Mutational analysis of a minibinder against an Erysipelothrix antibiotic biosynthesis monooxygenase

Target sequence (possibly a single domain of the monooxygenase): MLHKYKEIKRFEVTKDYSQIHMTNFMENSIVKGLPGFESIEMGLNSSNPDYDLVVISFTWESKEAFMNFKKSDAHLQSHKKRTPNPKILKYSATHFEVTDEWSQ

Starting binder, 72 residues: MIKDFDFDKLTAKELLEYIVSLKEEGESEDTVMREFYIYNDVVDSDELLELAAKLSEEDSKYIRYLFRIAIQ

Predicted starting complex, target first:
Amino acid sequence: MLHKYKEIKRFEVTKDYSQIHMTNFMENSIVKGLPGFESIEMGLNSSNPDYDLVVISFTWESKEAFMNFKKSDAHLQSHKKRTPNPKILKYSATHFEVTDEWSQ
Amino acid sequence: MIKDFDFDKLTAKELLEYIVSLKEEGESEDTVMREFYIYNDVVDSDELLELAAKLSEEDSKYIRYLFRIAIQ
Repeated sequence: MLHKYKEIKRFEVTKDYSQIHMTNFMENSIVKGLPGFESIEMGLNSSNPDYDLVVISFTWESKEAFMNFKKSDAHLQSHKKRTPNPKILKYSATHFEVTDEWSQ
Repeated sequence: MIKDFDFDKLTAKELLEYIVSLKEEGESEDTVMREFYIYNDVVDSDELLELAAKLSEEDSKYIRYLFRIAIQ
């Protein structure tokens, strides 16, 4: 049985950077139109006084589609910048199979 | 030597050892970065950075550099 696969990226960014980060990420994203890509969503939580939380969620048709993207030349080409961005304070990612879902 | 890891089985420790080995074998920076970009997001970031802090000063700085550029 083939399950959808998700990756969630979490960024803590400086207060002056969240809108820039979201705009740049969406404009630079190469996932649109790739085999097995389904969707990208972005969210913002600005409640913490010291940083903004930006969450970016990807949905793939399968784990294989996710893995093929990670190994692809398209993915490598999106990472050409070699200077660390000090506005990104913390980062983590998680990935998982979708085993159940409901929606209206 | 270039390896093909199973995403479900790769640990942060194994990734660090792999990246350091590629560097020590004289692989190009582009090759090392490509391999790091493939796998960085599939291991626990906090564990990766915690383990990197225990490496030599040179290797620790290198892993932190790769992590910082990979996430942007």

The site on the target comprised a lysine-rich helical stretch from K63 to K80, a loop from R82 to I88, and strand residues including E7, K9, Y91 and H95. The binder met it with an N-terminal loop, helix 2, and helix 4 with its short tail. All structures were computed, and every effect on binding is a prediction drawn from them rather than a measurement. Each candidate was made from, and compared with, the template, meaning the best design up to that point.

(1) With Y37F applied in helix 2, predicted binding was enhanced. The tyrosine had lain against target L76 and H79 and hydrogen-bonded to the H79 backbone. Phenylalanine kept the packing without the bond, suggesting that the ring mattered more than the hydroxyl. Binder D30 switched its salt bridge from target R82 to K80, binder D6 paired with target K63, and binder Q72 replaced M33 against target R82. Y37F was carried forward.

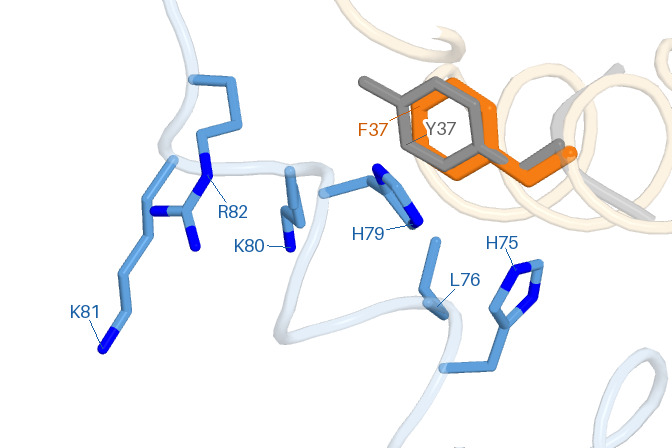
Y37F, with the old side chain in gray, the new one in orange, and target residues including L76, H79 and K80 in blue. These views use one predicted model apiece and draw its polar contacts as dashes; the text counts only contacts that most of the models share.

(2) I38M+Q72N was assessed, and the candidate was predicted to perform like the template. In helix 2, methionine touched target K71 as isoleucine had. At the C-terminus, the shorter asparagine kept the hydrogen bond to the target T83 backbone and traded packing against target R82 for a backbone hydrogen bond. Binder D6 lost its pairing with target K63. Neither mutation was kept.

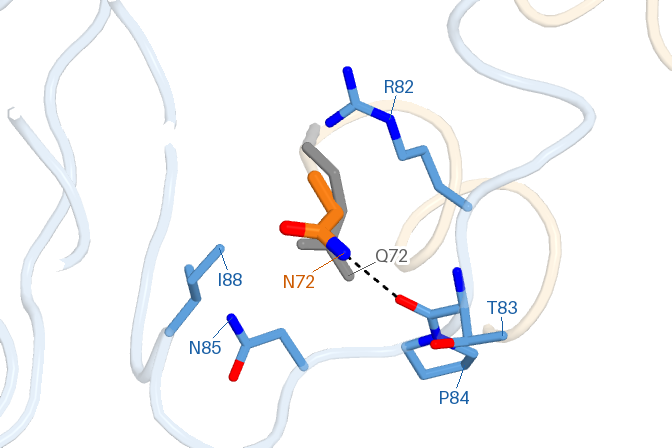
Q72N beside target R82, T83 and P84.

(3) For F7I in the N-terminal loop, the computed verdict was improved binding. Phenylalanine had rested on target F66, M67 and K70. Isoleucine kept F66 and M67 and reached K63 and H95, while binder I38 took up the contact with target K70. A compact, branched hydrophobe apparently fitted this patch better than a flat ring. F7I entered the template.

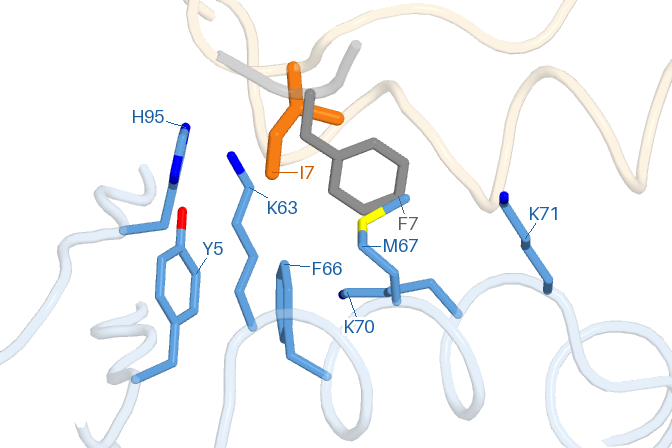
F7I among target K63, F66, M67, K70 and H95.

(4) With D41I applied in helix 2, modelled binding was greatly reduced. Aspartate had formed salt bridges with target K9 and K70, hydrogen-bonded to Y91, and packed against Y91 and A93. Isoleucine lost all of these and touched target E7 and F66 instead. Removing the like-charge approach to E7 seemingly did little to offset leaving the lysines without their partner. D41 was retained.

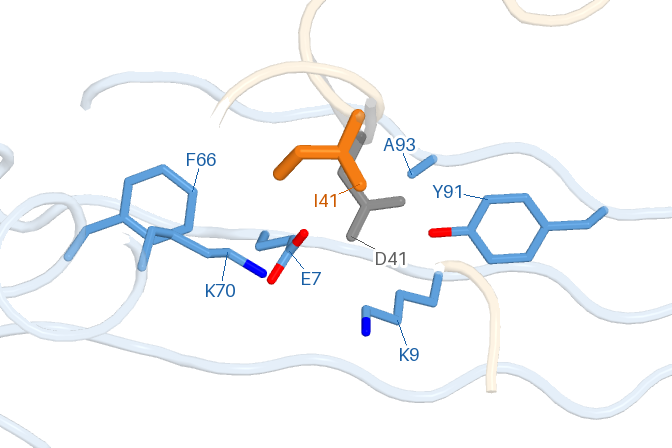
D41I with target E7, K9, F66, K70 and Y91.

(5) On assessment of V42T in helix 2, the candidate matched the template in predicted binding. Valine had contacted target F66 and H95. Threonine, similar in shape but polar, left F66, stayed against H95 and added a backbone hydrogen bond to it. The loss and gain may have balanced, and the template was unchanged.

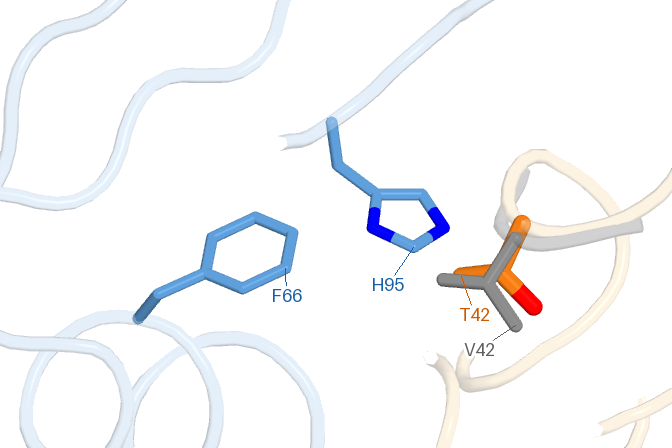
V42T next to target F66 and H95.

(6) The verdict on V42A+I71K was worsened predicted binding. Alanine kept target H95 but no longer reached F66, and the lysine in helix 4 lay against target Y91 as isoleucine had. Binder D8 and R34 gained hydrogen bonds, but helix 4 lost the contacts of Y65, F67 and R68 with target P84, Y91 and N85, respectively. A new positive charge may have unsettled that helix, although neither mutation was tested alone. The pair was dropped.

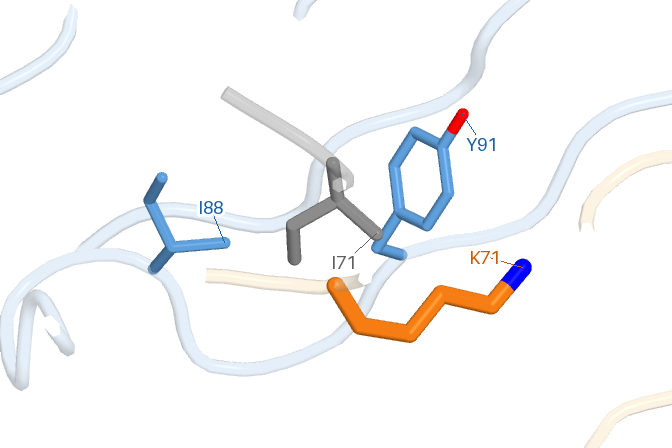
I71K beside target I88 and Y91.

(7) With D30E applied in helix 2, binding was predicted to be maintained. The longer acid preserved the salt bridge to target K80 and reached L76, but also approached the like charge of target D73. Either acid appeared adequate for pairing with the lysine, and D30 stayed.

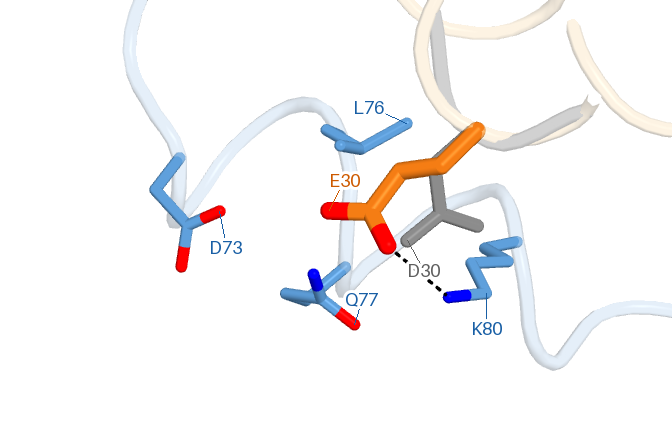
D30E with target D73, L76, Q77 and K80.

(8) I7Q+F37T was assessed, and the candidate fell far below the template in computed binding. Of the target residues around binder I7 (K63, F66, M67 and H95), glutamine retained only M67. Threonine still touched target L76 and H79, but binder D30 and M33 lost target K80, and binder I38 lost target K70. Both mutations put polar groups on largely nonpolar patches, a plausible cause that could not be apportioned between them. Neither was adopted.

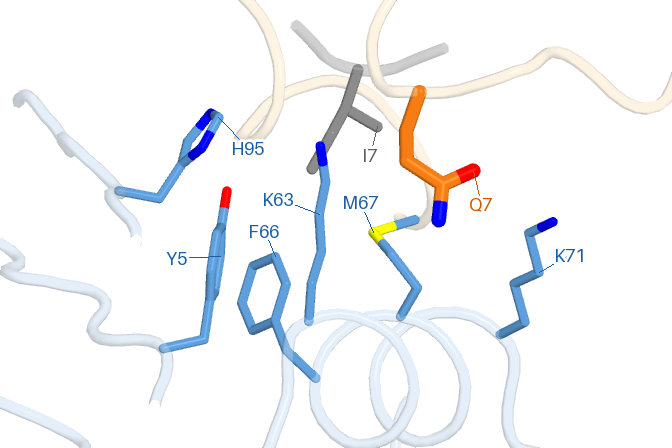
I7Q among target K63, F66, M67 and H95.

(9) For I69R in helix 4, the modelled verdict was weaker binding. Isoleucine had packed along target R82, T83 and P84 and made a backbone hydrogen bond to H79. Arginine bonded to the target backbone at K80 and R82 but packed only against P84, while binder Y65 and F67 lost target P84 and Y91. The new polar bonds apparently could not replace a close fit along the loop. I69 was kept.

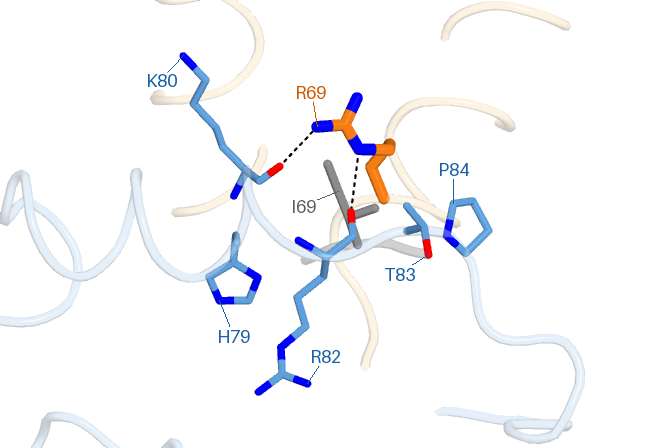
I69R with target K80, R82, T83 and P84.

(10) With I38E applied in helix 2, predicted binding was sharply reduced. Isoleucine had lain against target K70 and K71. The candidate could not be placed reliably on the target, so its contacts were unknown. Although an acid might seem suited to neighboring lysines, their long hydrocarbon stems probably offered a nonpolar surface here, on which burying a charge would be costly. The mutation was discarded.

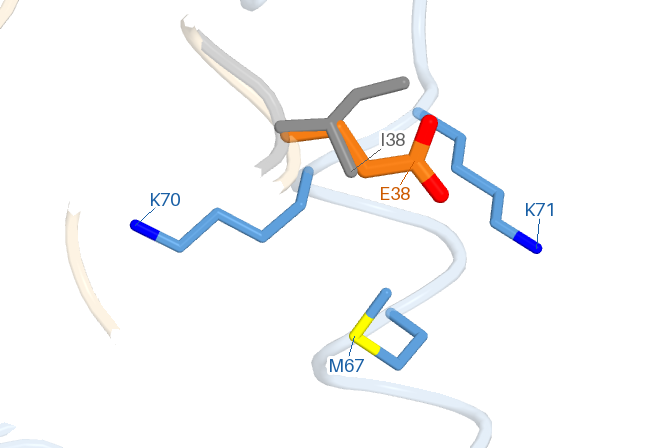
I38E, laid onto the template's pose, with target M67, K70 and K71.

(11) When I69Y was assessed, the candidate was predicted to underperform the template. Tyrosine preserved the backbone hydrogen bond to target H79 and the contact with P84, but lost R82 and T83. Binder R68 also lost its bonds to the target backbone at N85 and I88. Like arginine, tyrosine may have been too large to sit closely along this loop, and isoleucine again remained.

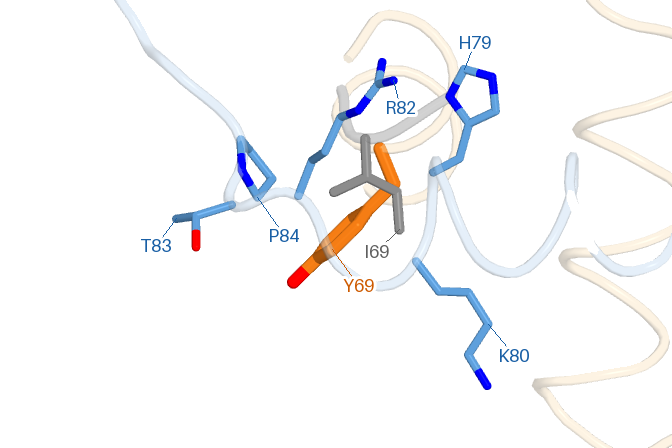
I69Y beside target H79, R82, T83 and P84.

(12) The computed verdict on F37H was much worse binding. Histidine touched target L76 and H79 just as phenylalanine had, so its own contacts did not explain the drop. Elsewhere, binder I7, M33 and I38 lost target H95, K80 and K70, respectively. A preference for a large nonpolar ring would fit all the residues tried at this position. F37 was retained.

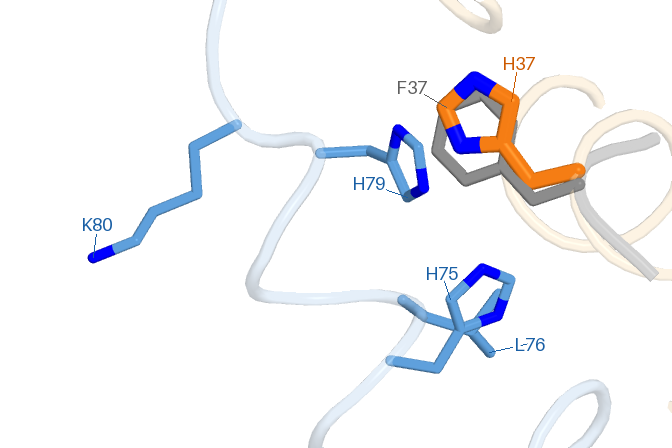
F37H with target H75, L76, H79 and K80.

(13) With V42A+R68Q applied, binding was predicted to be enhanced. Alanine lost target F66 and only grazed H95. In helix 4, glutamine kept target P84 but gave up arginine's packing against I88 and its bonds to the N85 and I88 backbone. Binder D8 gained a hydrogen bond to target H95, and binder F37 reached target K80. The mutated residues' contacts did not account for the gain. Less positive charge near a basic site may have helped, but neither mutation could be credited alone. Both were carried forward.

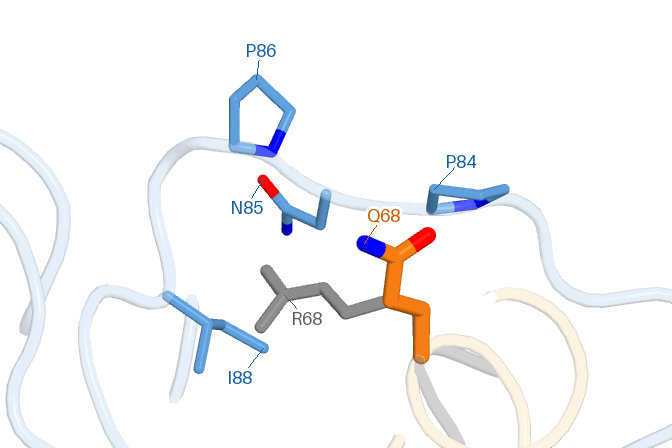
R68Q beside target P84, N85, P86 and I88.

(14) A42S was assessed, and modelled binding was on a par with the template. Serine made a backbone hydrogen bond to target H95, which alanine had scarcely reached. As with threonine, this bond brought no evident advantage, and A42 stayed.

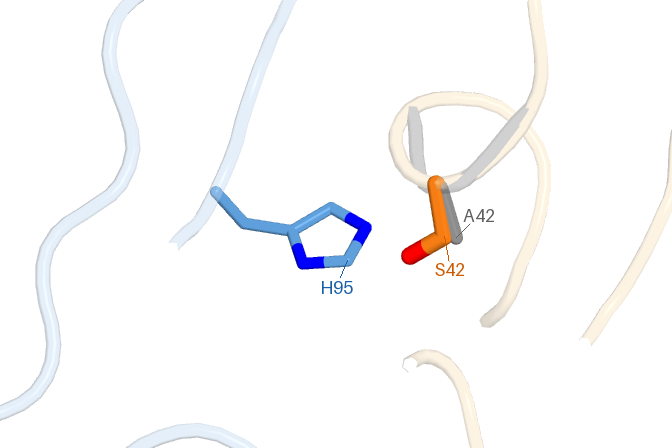
A42S next to target H95.

(15) For D30E, now on the updated template, the verdict was steady predicted binding. Glutamate again held the salt bridge to target K80 and touched L76, this time also hydrogen-bonding to Q77, while aspartate's packing against K80 was lost. The shared charge seemed to matter more than length. The mutation was not kept.

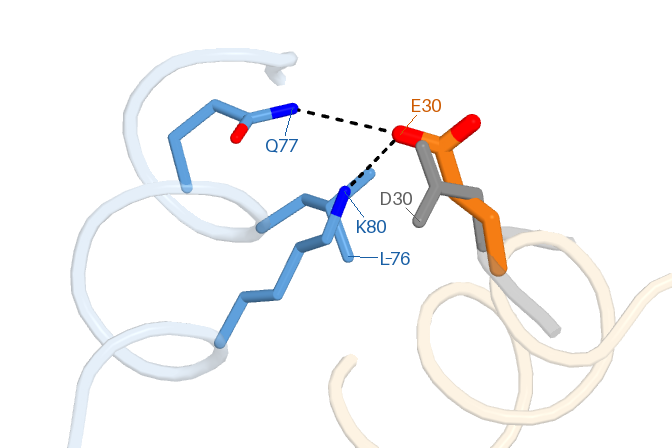
D30E with target L76, Q77 and K80.

(16) With Q68M applied in helix 4, computed binding was essentially maintained. Methionine rested on target P84 as glutamine had, suggesting that an uncharged side chain of this length served with or without an amide. Q68 remained.

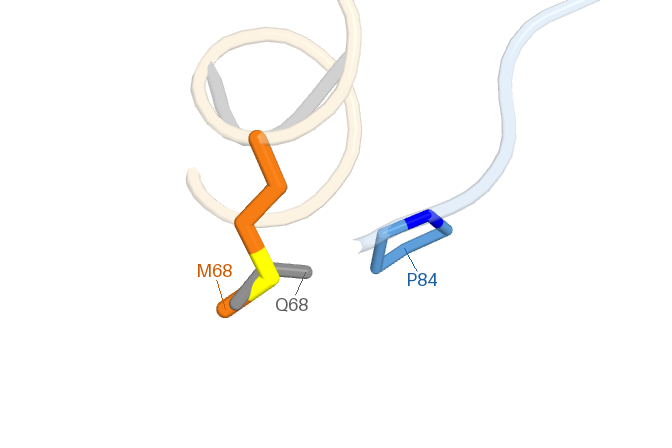
Q68M beside target P84.

(17) Y65H+I71F, both in helix 4, was assessed, and the candidate was predicted to underperform the template by a wide margin. Tyrosine had covered target P84, whereas histidine found no stable partner. Phenylalanine kept isoleucine's contacts with target I88 and Y91, but binder F67 lost target Y91 and binder F37 lost target K80. Lost proline packing, crowding by the new ring, or both may have been responsible. The pair was rejected.

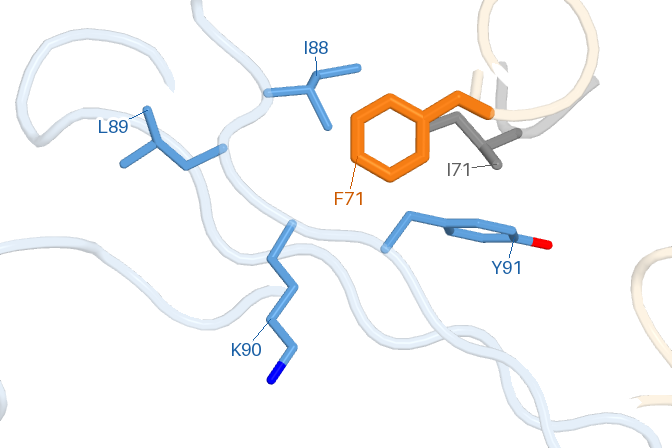
I71F with target I88, L89, K90 and Y91.

The best design was candidate 13, which carried F7I+Y37F+V42A+R68Q and was predicted to bind far better than the starting binder, with a confidently modelled interface.

Final binder sequence: MIKDFDIDKLTAKELLEYIVSLKEEGESEDTVMREFFIYNDAVDSDELLELAAKLSEEDSKYIRYLFQIAIQ

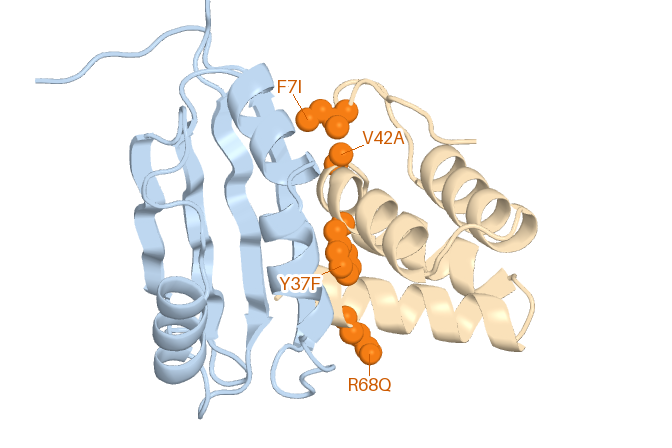
The final complex, with the target in pale blue, the binder in pale orange, and the side chains from F7I, Y37F, V42A and R68Q as orange spheres.

Overall, the predictions favored nonpolar packing around a well-placed acid. On the binder, this meant aspartate at 41 to engage target K9, K70 and Y91, isoleucine at 7 against target F66 and M67, phenylalanine at 37 against target L76 and H79, and a hydrophobe at 38 against target K70 and K71. In helix 4, they favored isoleucine at 69 along the target loop. The best design also kept Y65 on target P84 and I71 on target I88 and Y91, although these positions were changed only in paired mutations.

There was more latitude at binder position 30, where either acid paired with target K80, at 42, which accepted small side chains, and at 68, where uncharged glutamine and methionine were equivalent. The predictions disfavored a hydrophobe in place of the acid at 41, an acid at 38, smaller polar residues at 37 and bulky residues at 69. Less certainly, they also argued against a polar residue at 7, histidine at 65, and lysine or phenylalanine at 71.